# Side-chain requirements of a minibinder against a Hyphomicrobiales nitrate reductase

The surface covered by the binder was built around a β-sheet in a nitrate reductase sequence from Hyphomicrobiales, possibly a single domain of the enzyme. It comprised an exposed strand edge, one face of the sheet, and a neighbouring helix and loops. The 67-residue minibinder paired its second strand with that edge and laid its second helix across the face. Nothing was tested at the bench: all structures and effects on binding were computed.

Target sequence: MARLFFRRGSAGEAAPDAARELAAKARALLGVGEETTISISEIACGDPACGGAETVVLVMRPGRRTEAAKLMKPLSTVTDAELAEALQPLLDVTA

Starting binder: QGYFAEFPPEYGVYSYWVTTNDPRDAREFPREVGKSLNEFAKAKSPGERFELLLRTALRVRERLENQ

The predicted pose of the binder on its target:
């Protein structure tokens, strides 16, 4: 039987810290405040190009459709430049 | 602030993090992910799992907007 751990993110744990850090970088890059929900997920990938996992960033602005960016690599390997490139289509450039 | 979940590898989703200032998100996202675990376990591709993540997020948004 699967067990789910849902808890407040805390410093010092590698997986939660990496996800928290990436979400914070995404928030800064997009220029969105606390009213926007950001979700970071890592999903299994059998494609050799992805290194075993893909990272999915969901951006949920109030009153707007959910937006997504996908990076074909494990969460811990995502660089600032790669994140910025992946999020570029989601930037609110017309506003 | 945020909430973190880890899943057994057989579900095809290794981890899930959500950053929110809405306590309803903190309650509803884990609940909706938990309801979807059988669907995640049946998914056959990363594309299918990606679609499930999107649908889960939309279900939570829809619920919160209707409250």
């Amino acid at each position: 039987m699967a067990r789910l751990f849902f808890r407040r993110g805390s410093a010092g744990e590698a997986a939660p810290d990496a996800a928290r850090e990436l979400a914070a970088k995404a928030r800064a890059l997009l220029g969105v405040g606390e009213e926007t929900t950001i979700s970071i997920s890592e999903i299994a990938c059998g494609d050799p190009a992805c290194g075993g996992a893909e990272t999915v960033v969901l951006v949920m602005r109030p009153g707007r459709r959910t937006e997504a960016a996908k990076l074909m690599k494990p969460l811990s390997t995502v660089t600032d430049a790669e994140l910025a490139e992946a999020l570029q289509p989601l930037l609110d450039v017309t506003a | 602030q945020g909430y973190f979940a880890e899943f057994p590898p057989e579900y095809g989703v290794y981890s899930y993090w959500v950053t929110t200032n809405d306590p309803r998100d903190a309650r509803e996202f884990p609940r909706e992910v938990g309801k979807s675990l059988n669907e995640f376990a049946k998914a056959k591709s990363p594309g299918e799992r990606f679609e499930l993540l999107l649908r889960t997020a939309l279900r939570v948004r829809e619920r919160l907007e209707n409250q």

Each step applied one or two edits to the parent, meaning the best binder up to that point, and compared the variant with it. Edits were carried forward only when the variant became the new parent.

## 1. Phe4 to Met

Phe4, in the binder's first strand, rested against target Ala15 and Pro16 and shared a backbone hydrogen bond with target Arg7. Changing it to Met brought neither gain nor loss in predicted binding, and the parent stood. Methionine kept the hydrogen bond but gave up the packing, which suggested that the ring contributed little in this design.

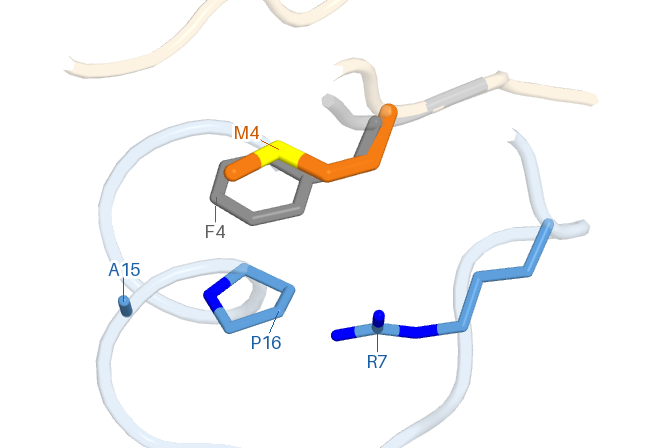
Binder Phe4 (gray) to Met (orange), with target Arg7, Ala15 and Pro16 in blue. In every panel, a dashed line is a polar contact in that particular model; the discussion ignores those that don't recur across predictions.

## 2. Arg49 to Tyr

Arg49, in the binder's second helix, lay against target Ile43 and hydrogen-bonded to the backbone of target Ala44. The binder bearing Tyr here was predicted to hold the target less well than the parent. Its placement was too uncertain to assign contacts, but a rigid phenol probably could not reproduce the reach and hydrogen bonding of arginine.

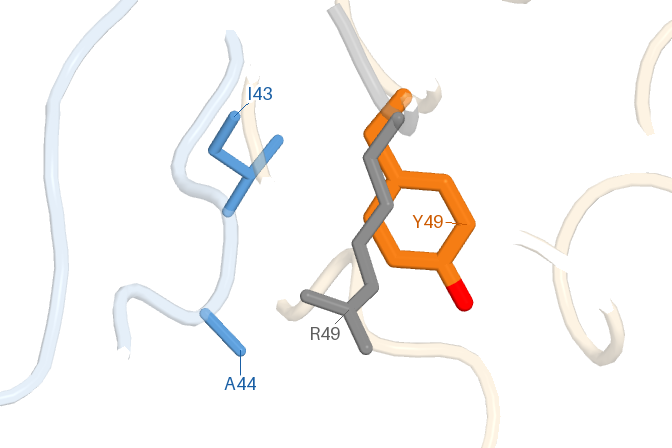
Binder Arg49 to Tyr, beside target Ile43 and Ala44.

## 3. Val18 to Phe and Asn21 to Leu

Val18, in the binder's second strand, only grazed target Thr37, Ile38 and Ser39, while Asn21, in the following loop, touched target Glu34 and bonded to its backbone. On balance, their replacement by Phe and Leu made no appreciable difference to modelled binding, and neither was kept.

Phe18 reached target Ala15, Ala19, Arg20 and Ala23 and paired with the backbone of target Ile38, whereas Leu21 found no lasting partner. Among other shifts, binder Tyr16 gained packing on the target helix, and binder Ser15 traded its backbone bond with target Glu42 for a bond to target Ser41. Gains and losses may have cancelled.

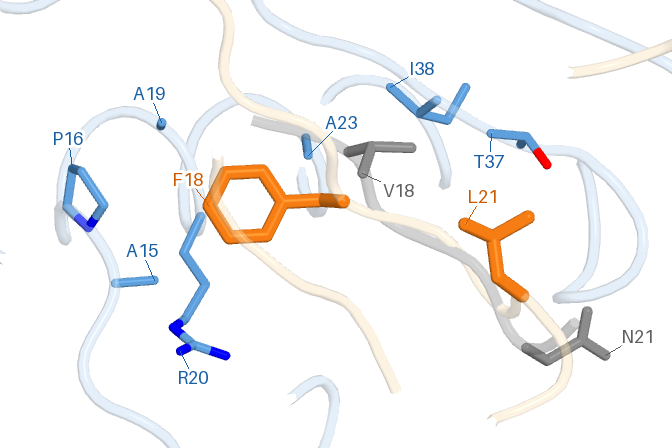
Binder Val18 to Phe and Asn21 to Leu, with target Ala19, Arg20, Ala23 and Ile38.

## 4. Pro46 to Ser

Pro46, in the binder's second helix, sat against target Cys45. In the predictions, the Ser variant appeared to bind more strongly than the parent, and it took the parent's place. Serine preserved that contact and added a hydrogen bond to target Glu54, while binder Tyr14 gained packing on target Ile43. A likely explanation is that serine can donate a hydrogen bond to a carboxylate, which proline cannot.

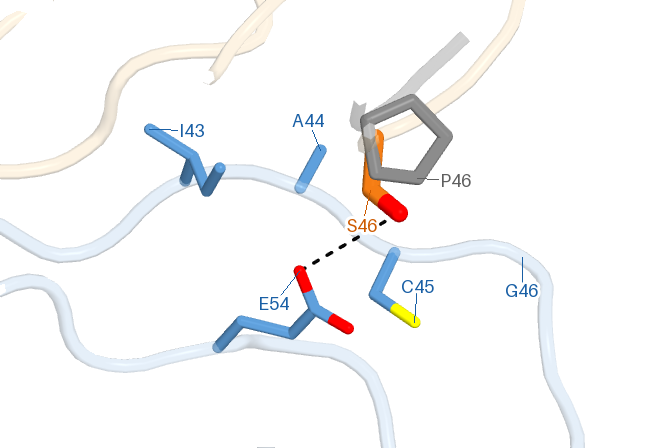
Binder Pro46 to Ser, near target Ile43, Cys45 and Glu54.

## 5. Asn21 to Ser and Arg49 to Val

Binder Asn21 bonded to the backbone of target Glu34, and binder Arg49 lay across target Ile43 and Ala44, bonding to the latter's backbone. Shortening them to Ser and Val greatly weakened predicted binding, and the variant was discarded. No reliable bound structure emerged. Both hydrogen bonds may have been lost, but the cost could not be divided between the edits.

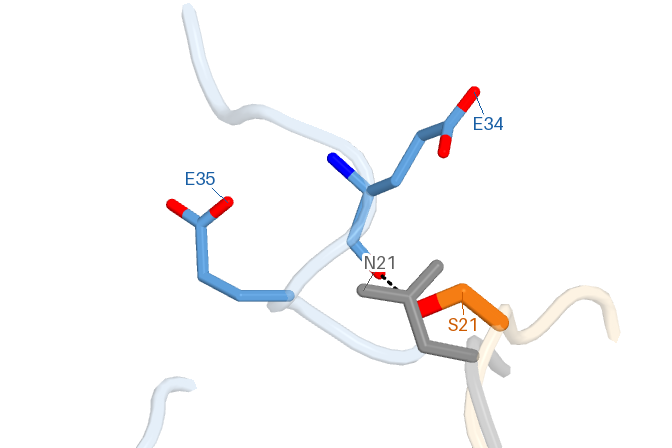
Binder Asn21 to Ser, beside target Glu34 and Glu35.

## 6. Gly12 to Ala and Arg61 to Met

Gly12, in a binder loop, paired with the backbone of target Ala44. The binder's Arg61, in its second helix, leaned on target Met60 and bonded to the backbone of the target's own Arg61 and Arg64. The variant with Ala12 and Met61 was dropped, as it was predicted to bind far worse. It could not be placed with confidence. An added methyl group may have strained the loop, and methionine lacks arginine's side-chain donors; either could have been responsible.

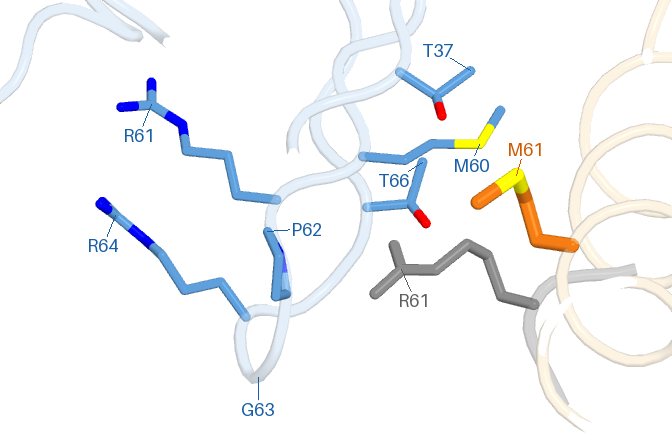
Binder Arg61 to Met, with target Met60, Arg61, Arg64 and Thr66.

## 7. Phe29 to Thr and Lys35 to Val

In the binder's first helix, Phe29 touched target Met60, while Lys35 had no consistent partner. The binder carrying Thr29 and Val35 was expected to adhere far less well than the parent and was set aside. Its contacts were unresolved. Losing the aromatic ring may have mattered, as may placing two β-branched residues in a helix, where they are generally unfavourable.

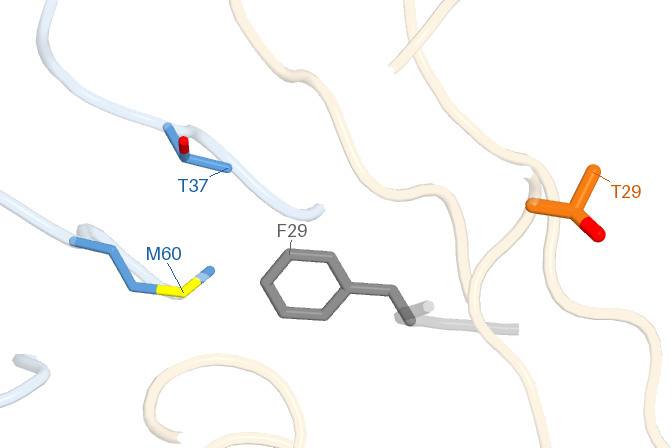
Binder Phe29 to Thr, overlaid on the parent's pose, with target Thr37 and Met60.

## 8. Leu53 to Glu

Leu53 projected from the binder's second helix onto target Ser41, Ile43 and Val56. By this modelling, Leu53 to Glu was a large loss for binding, and leucine stayed. The variant had no dependable pose. Burying a carboxylate against this largely nonpolar patch would probably strip it of water without supplying a compensating charge.

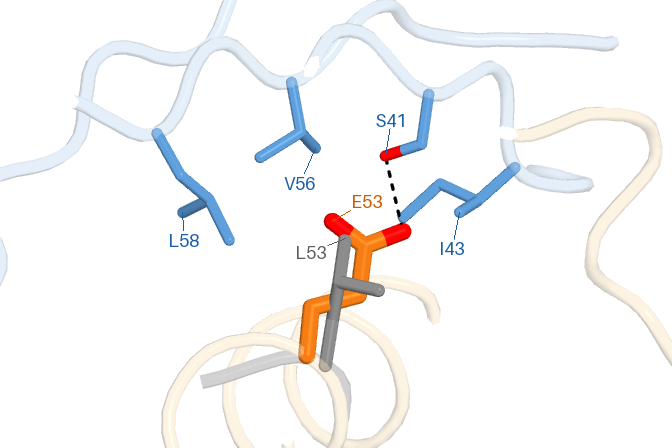
Binder Leu53 to Glu, facing target Ser41, Ile43, Val56 and Leu58.

## 9. Val13 to Ser and Tyr14 to Ala

The binder's loop residue Val13 touched target Ile43. Next to it, in the second strand, Tyr14 paired with the backbone of target Glu42 and covered target Glu42, Ile43, Ala44 and Ala53. As modelled, the variant with Ser13 and Ala14 seemed to bind much less strongly than the parent, which was retained. No clear complex formed in the prediction, plausibly because the edits together removed much of the nonpolar surface at this end of the strand.

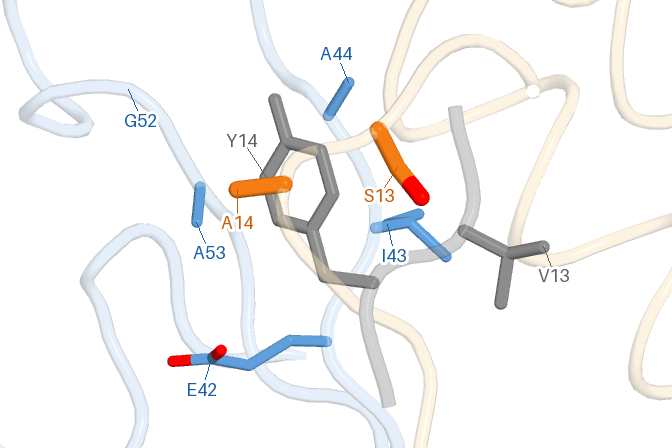
Binder Val13 to Ser and Tyr14 to Ala, overlaid on the parent's pose, with target Glu42, Ile43, Ala44 and Ala53.

## 10. Phe4 to Trp and Ala57 to Leu

Binder Phe4 still rested on target Ala15 and Pro16, while Ala57, in the second helix, lay at the fringe of target Leu58 and Thr66. Enlarging them to Trp and Leu sharply weakened computed binding, so neither edit was kept. The bound arrangement was uncertain. Crowding at either site was possible, since a light contact does not guarantee room for a larger side chain.

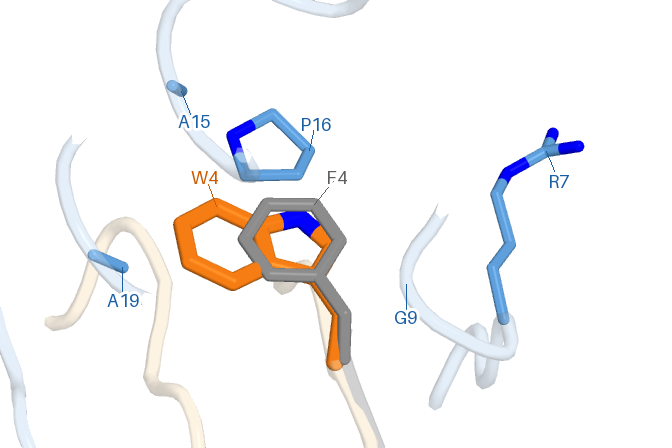
Binder Phe4 to Trp, near target Ala15, Pro16 and Ala19.

## 11. Tyr16 to Val

Tyr16, in the binder's second strand, made only glancing contact with target Ser39, Ile40 and Ser41. The Val variant was kept as the new parent, being predicted to bind better. Valine touched the same residues just as lightly, but binder Phe29 now settled against target Ser39 and Leu58. The benefit was probably indirect: valine favours β-strands, and its smaller size may have let Phe29 approach the sheet.

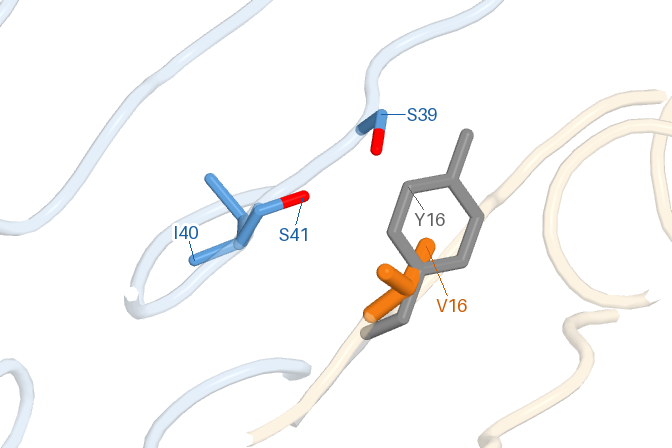
Binder Tyr16 to Val, alongside target Ser39, Ile40 and Ser41.

## 12. Tyr14 to Glu and Arg49 to Trp

Binder Tyr14 and Arg49 converged on target Ile43 and Ala44, with Tyr14 also meeting target Glu42 and Ala53. The binder bearing Glu14 and Trp49 was predicted to hold the target far more weakly than the parent and was rejected. No trustworthy contacts could be read. Glu14 may have been repelled by target Glu42, and tryptophan may have fitted poorly in arginine's place, though neither effect was isolated.

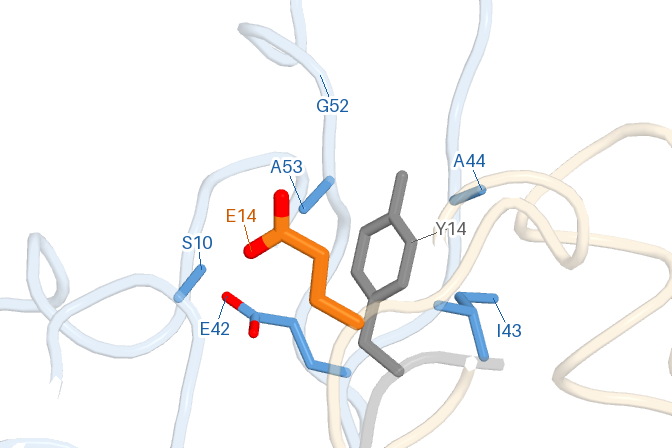
Binder Tyr14 to Glu, overlaid on the parent's pose, with target Glu42, Ile43, Ala44 and Ala53.

## 13. Phe4 to Leu and Arg49 to Val

Binder Phe4 contacted target Ala15 and Pro16, and binder Arg49 engaged target Ile43 and the Ala44 backbone. Taken together, the edits to Leu and Val were a loss for predicted binding and went no further. Leu4 retained only target Pro16, and Val49 kept target Ile43 but lost the hydrogen bond. Binder Leu53 also withdrew from target Ser41 and Ile43, suggesting that the second helix sat less snugly.

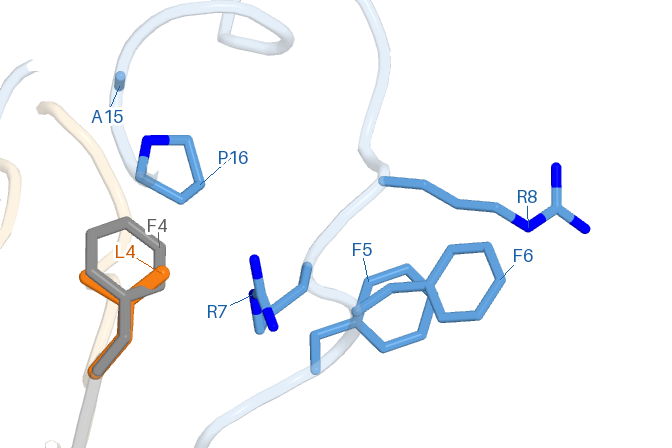
Binder Phe4 to Leu, with target Arg7, Ala15 and Pro16.

## 14. Phe4 to Pro and Leu53 to Tyr

Binder Phe4 lay on target Ala15 and Pro16, and binder Leu53 on target Ser41, Ile43 and Val56. The variant with Pro4 and Tyr53 appeared, by computation, to bind far less strongly than the parent and was abandoned. Its position on the target was undetermined. Proline may have distorted the first strand, or tyrosine may have been too bulky to fit between helix and sheet.

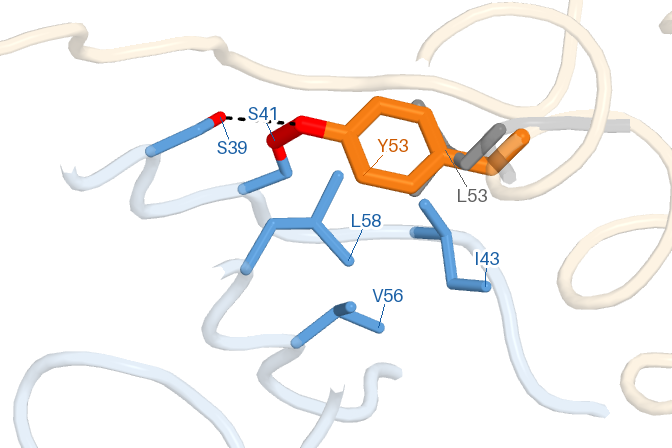
Binder Leu53 to Tyr, facing target Ser41, Ile43, Val56 and Leu58.

## 15. Ser15 to Tyr and Trp17 to Phe

In the binder's second strand, Ser15 paired with the backbone of target Glu42. Trp17 hydrogen-bonded through its backbone to target Ser39 and Ile40 and packed against target Ala19, Arg20 and Ile40. The edits to Tyr and Phe strengthened predicted binding, and both entered the parent.

Tyr15 spread over target Ile40, Ser41 and Glu42, hydrogen-bonding to the last two. Phe17 kept the tryptophan's contacts and added target Ala23, although binder Leu53 lost touch with target Ser41. Fuller coverage of the strand edge and adjoining helix probably explained the gain, which belonged to the pair jointly.

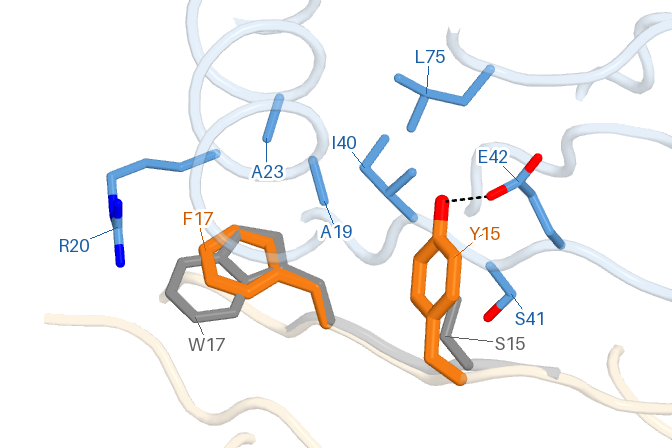
Binder Ser15 to Tyr and Trp17 to Phe, with target Ala19, Arg20, Ala23, Ile40, Ser41 and Glu42.

## 16. Val13 to Tyr and Phe50 to Met

Binder Val13 touched target Ile43, and Phe50, in the second helix, covered target Val56, Ala68 and Lys70. The variant with Tyr13 and Met50 was dropped, its predicted binding being far worse.

Tyr13 kept target Ile43 and gained packing and a hydrogen bond at target Ser41, while Met50 no longer reached target Lys70. Binder Tyr15 left target Ile40 and Ser41 for new contacts with target Ala15 and the Glu42 backbone, and binder Phe17 lost its bond to target Ser39. The disturbed strand, the missing ring at position 50, or both may have outweighed the added contacts.

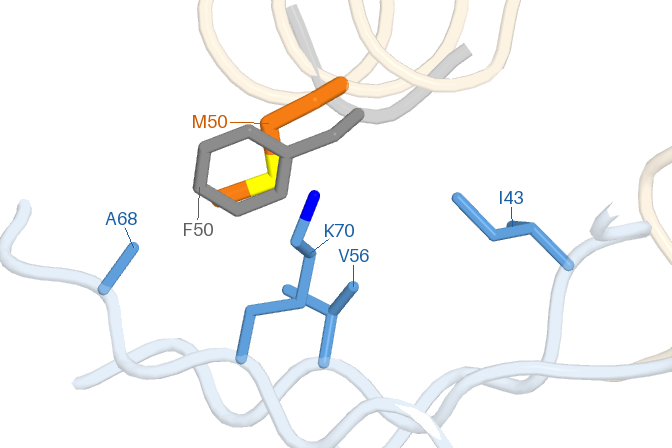
Binder Phe50 to Met, over target Ile43, Val56, Ala68 and Lys70.

## 17. Thr20 to Tyr and Asn21 to Lys

In the loop after the binder's second strand, Thr20 touched and hydrogen-bonded to target Thr37, while Asn21 lay against target Glu34 and paired with its backbone. The binder bearing Tyr20 and Lys21 was predicted to hold the target better than the parent and succeeded it.

Tyr20 had no persistent target contact, and Lys21 merely brushed target Glu34 and Glu35. Binder Thr19, however, gained packing on target Ile38 and a further hydrogen bond to its backbone. Releasing the loop may have seated the strand's end better, and lysine may have been loosely attracted to the glutamates.

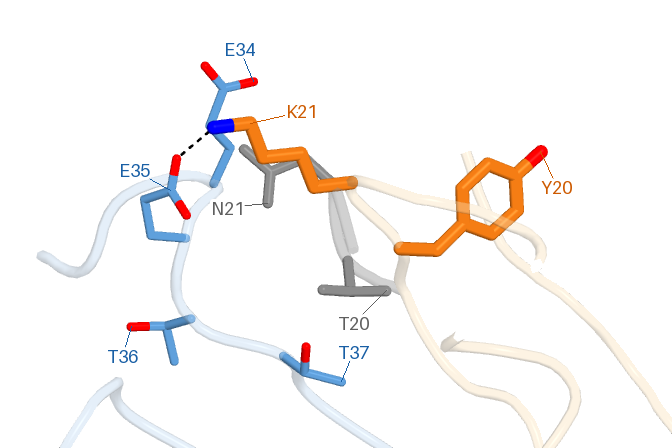
Binder Thr20 to Tyr and Asn21 to Lys, near target Glu34, Glu35, Thr36 and Thr37.

## 18. Gln1 to Glu and Thr19 to Gln

The binder's terminal Gln1 scarcely reached target Arg20, whereas its Thr19 hydrogen-bonded to target Arg27 and both packed against and bonded to target Ile38. Judged by the predictions, the edits to Glu and Gln were a loss for binding, and the parent stood. Glu1 remained peripheral. Gln19 kept the Arg27 bond and the backbone pairing and reached target Ala23, but forfeited the packing and extra bond at target Ile38. That loss offered a plausible cause, although Glu1 could not be excluded.

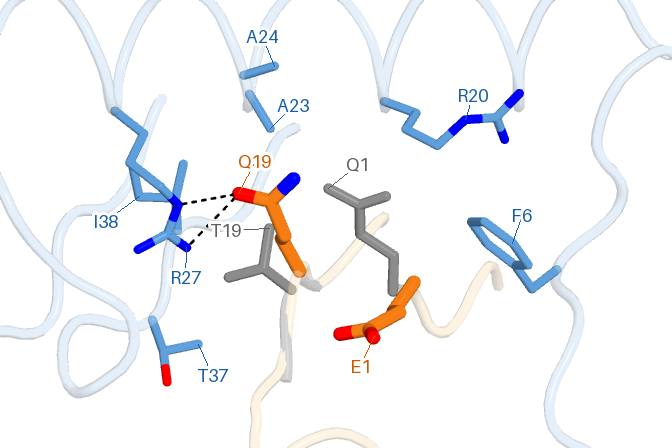
Binder Gln1 to Glu and Thr19 to Gln, with target Arg20, Ala23, Arg27 and Ile38.

## 19. Tyr20 to Thr

Binder Tyr20, which had no stable partner on the target, was returned to Thr. In the model this variant seemed to bind less strongly than the parent, so tyrosine stayed. Thr20 recovered its contacts with target Thr37 and binder Lys21 paired with the backbone of target Glu34, but binder Thr19 lost its packing and extra bond at target Ile38. This single edit indicated that Tyr20 mattered in the presence of Lys21, probably by helping to position Thr19.

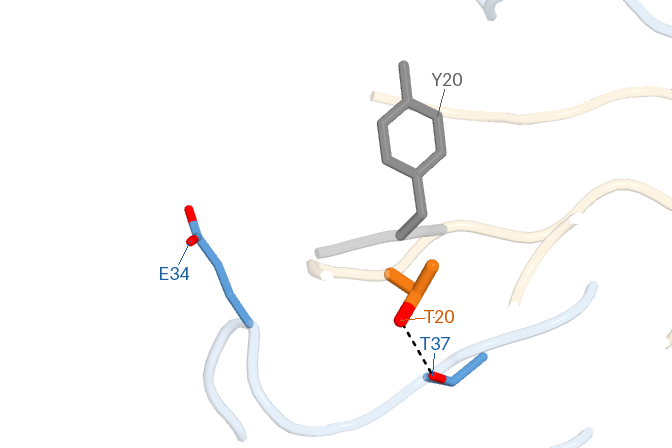
Binder Tyr20 to Thr, beside target Glu34 and Thr37.

## The resulting design

The best design arose in step 17 and was predicted to bind far better than the starting binder. It carried Ser15 to Tyr, Tyr16 to Val, Trp17 to Phe, Thr20 to Tyr, Asn21 to Lys and Pro46 to Ser.

Final sequence: QGYFAEFPPEYGVYYVFVTYKDPRDAREFPREVGKSLNEFAKAKSSGERFELLLRTALRVRERLENQ

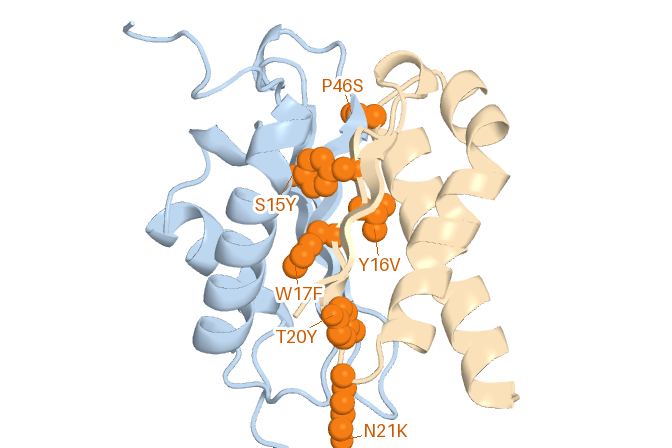
The final complex, with the target in pale blue, the binder in pale orange and side chains that differ from the start as orange spheres.

## What the target wants from a binder

The predictions favoured a binder strand closely paired with the target's edge from Ile38 to Ala44. The preferred arrangement placed aromatic rings at binder positions 14, 15 and 17, covering that edge and the adjoining helix, with a compact valine at 16 and a threonine at 19 that engaged target Ile38 and Arg27. Tyr20 and Lys21 were favoured in the following binder loop, where seating the strand appeared to count for more than direct loop contacts.

On the sheet face, the predictions favoured a small hydrogen-bond donor at binder position 46 for target Glu54, arginine at 49 for target Ile43 and the Ala44 backbone, and leucine at 53 against target Val56. Binder Phe29, Phe50 and Arg61 extended this surface, and Gly12 and Val13 led into the strand, although all five were varied only in paired edits. Binder position 4 accepted methionine without predicted cost.

The predictions argued against replacing binder Arg49, since every variant lacking it fared worse, and against a negative charge at position 53. With less certainty, because the edits came in pairs, they also disfavoured removing the rings at binder positions 14, 29 and 50, or adding bulk at 12, 13, 19, 53 and 57.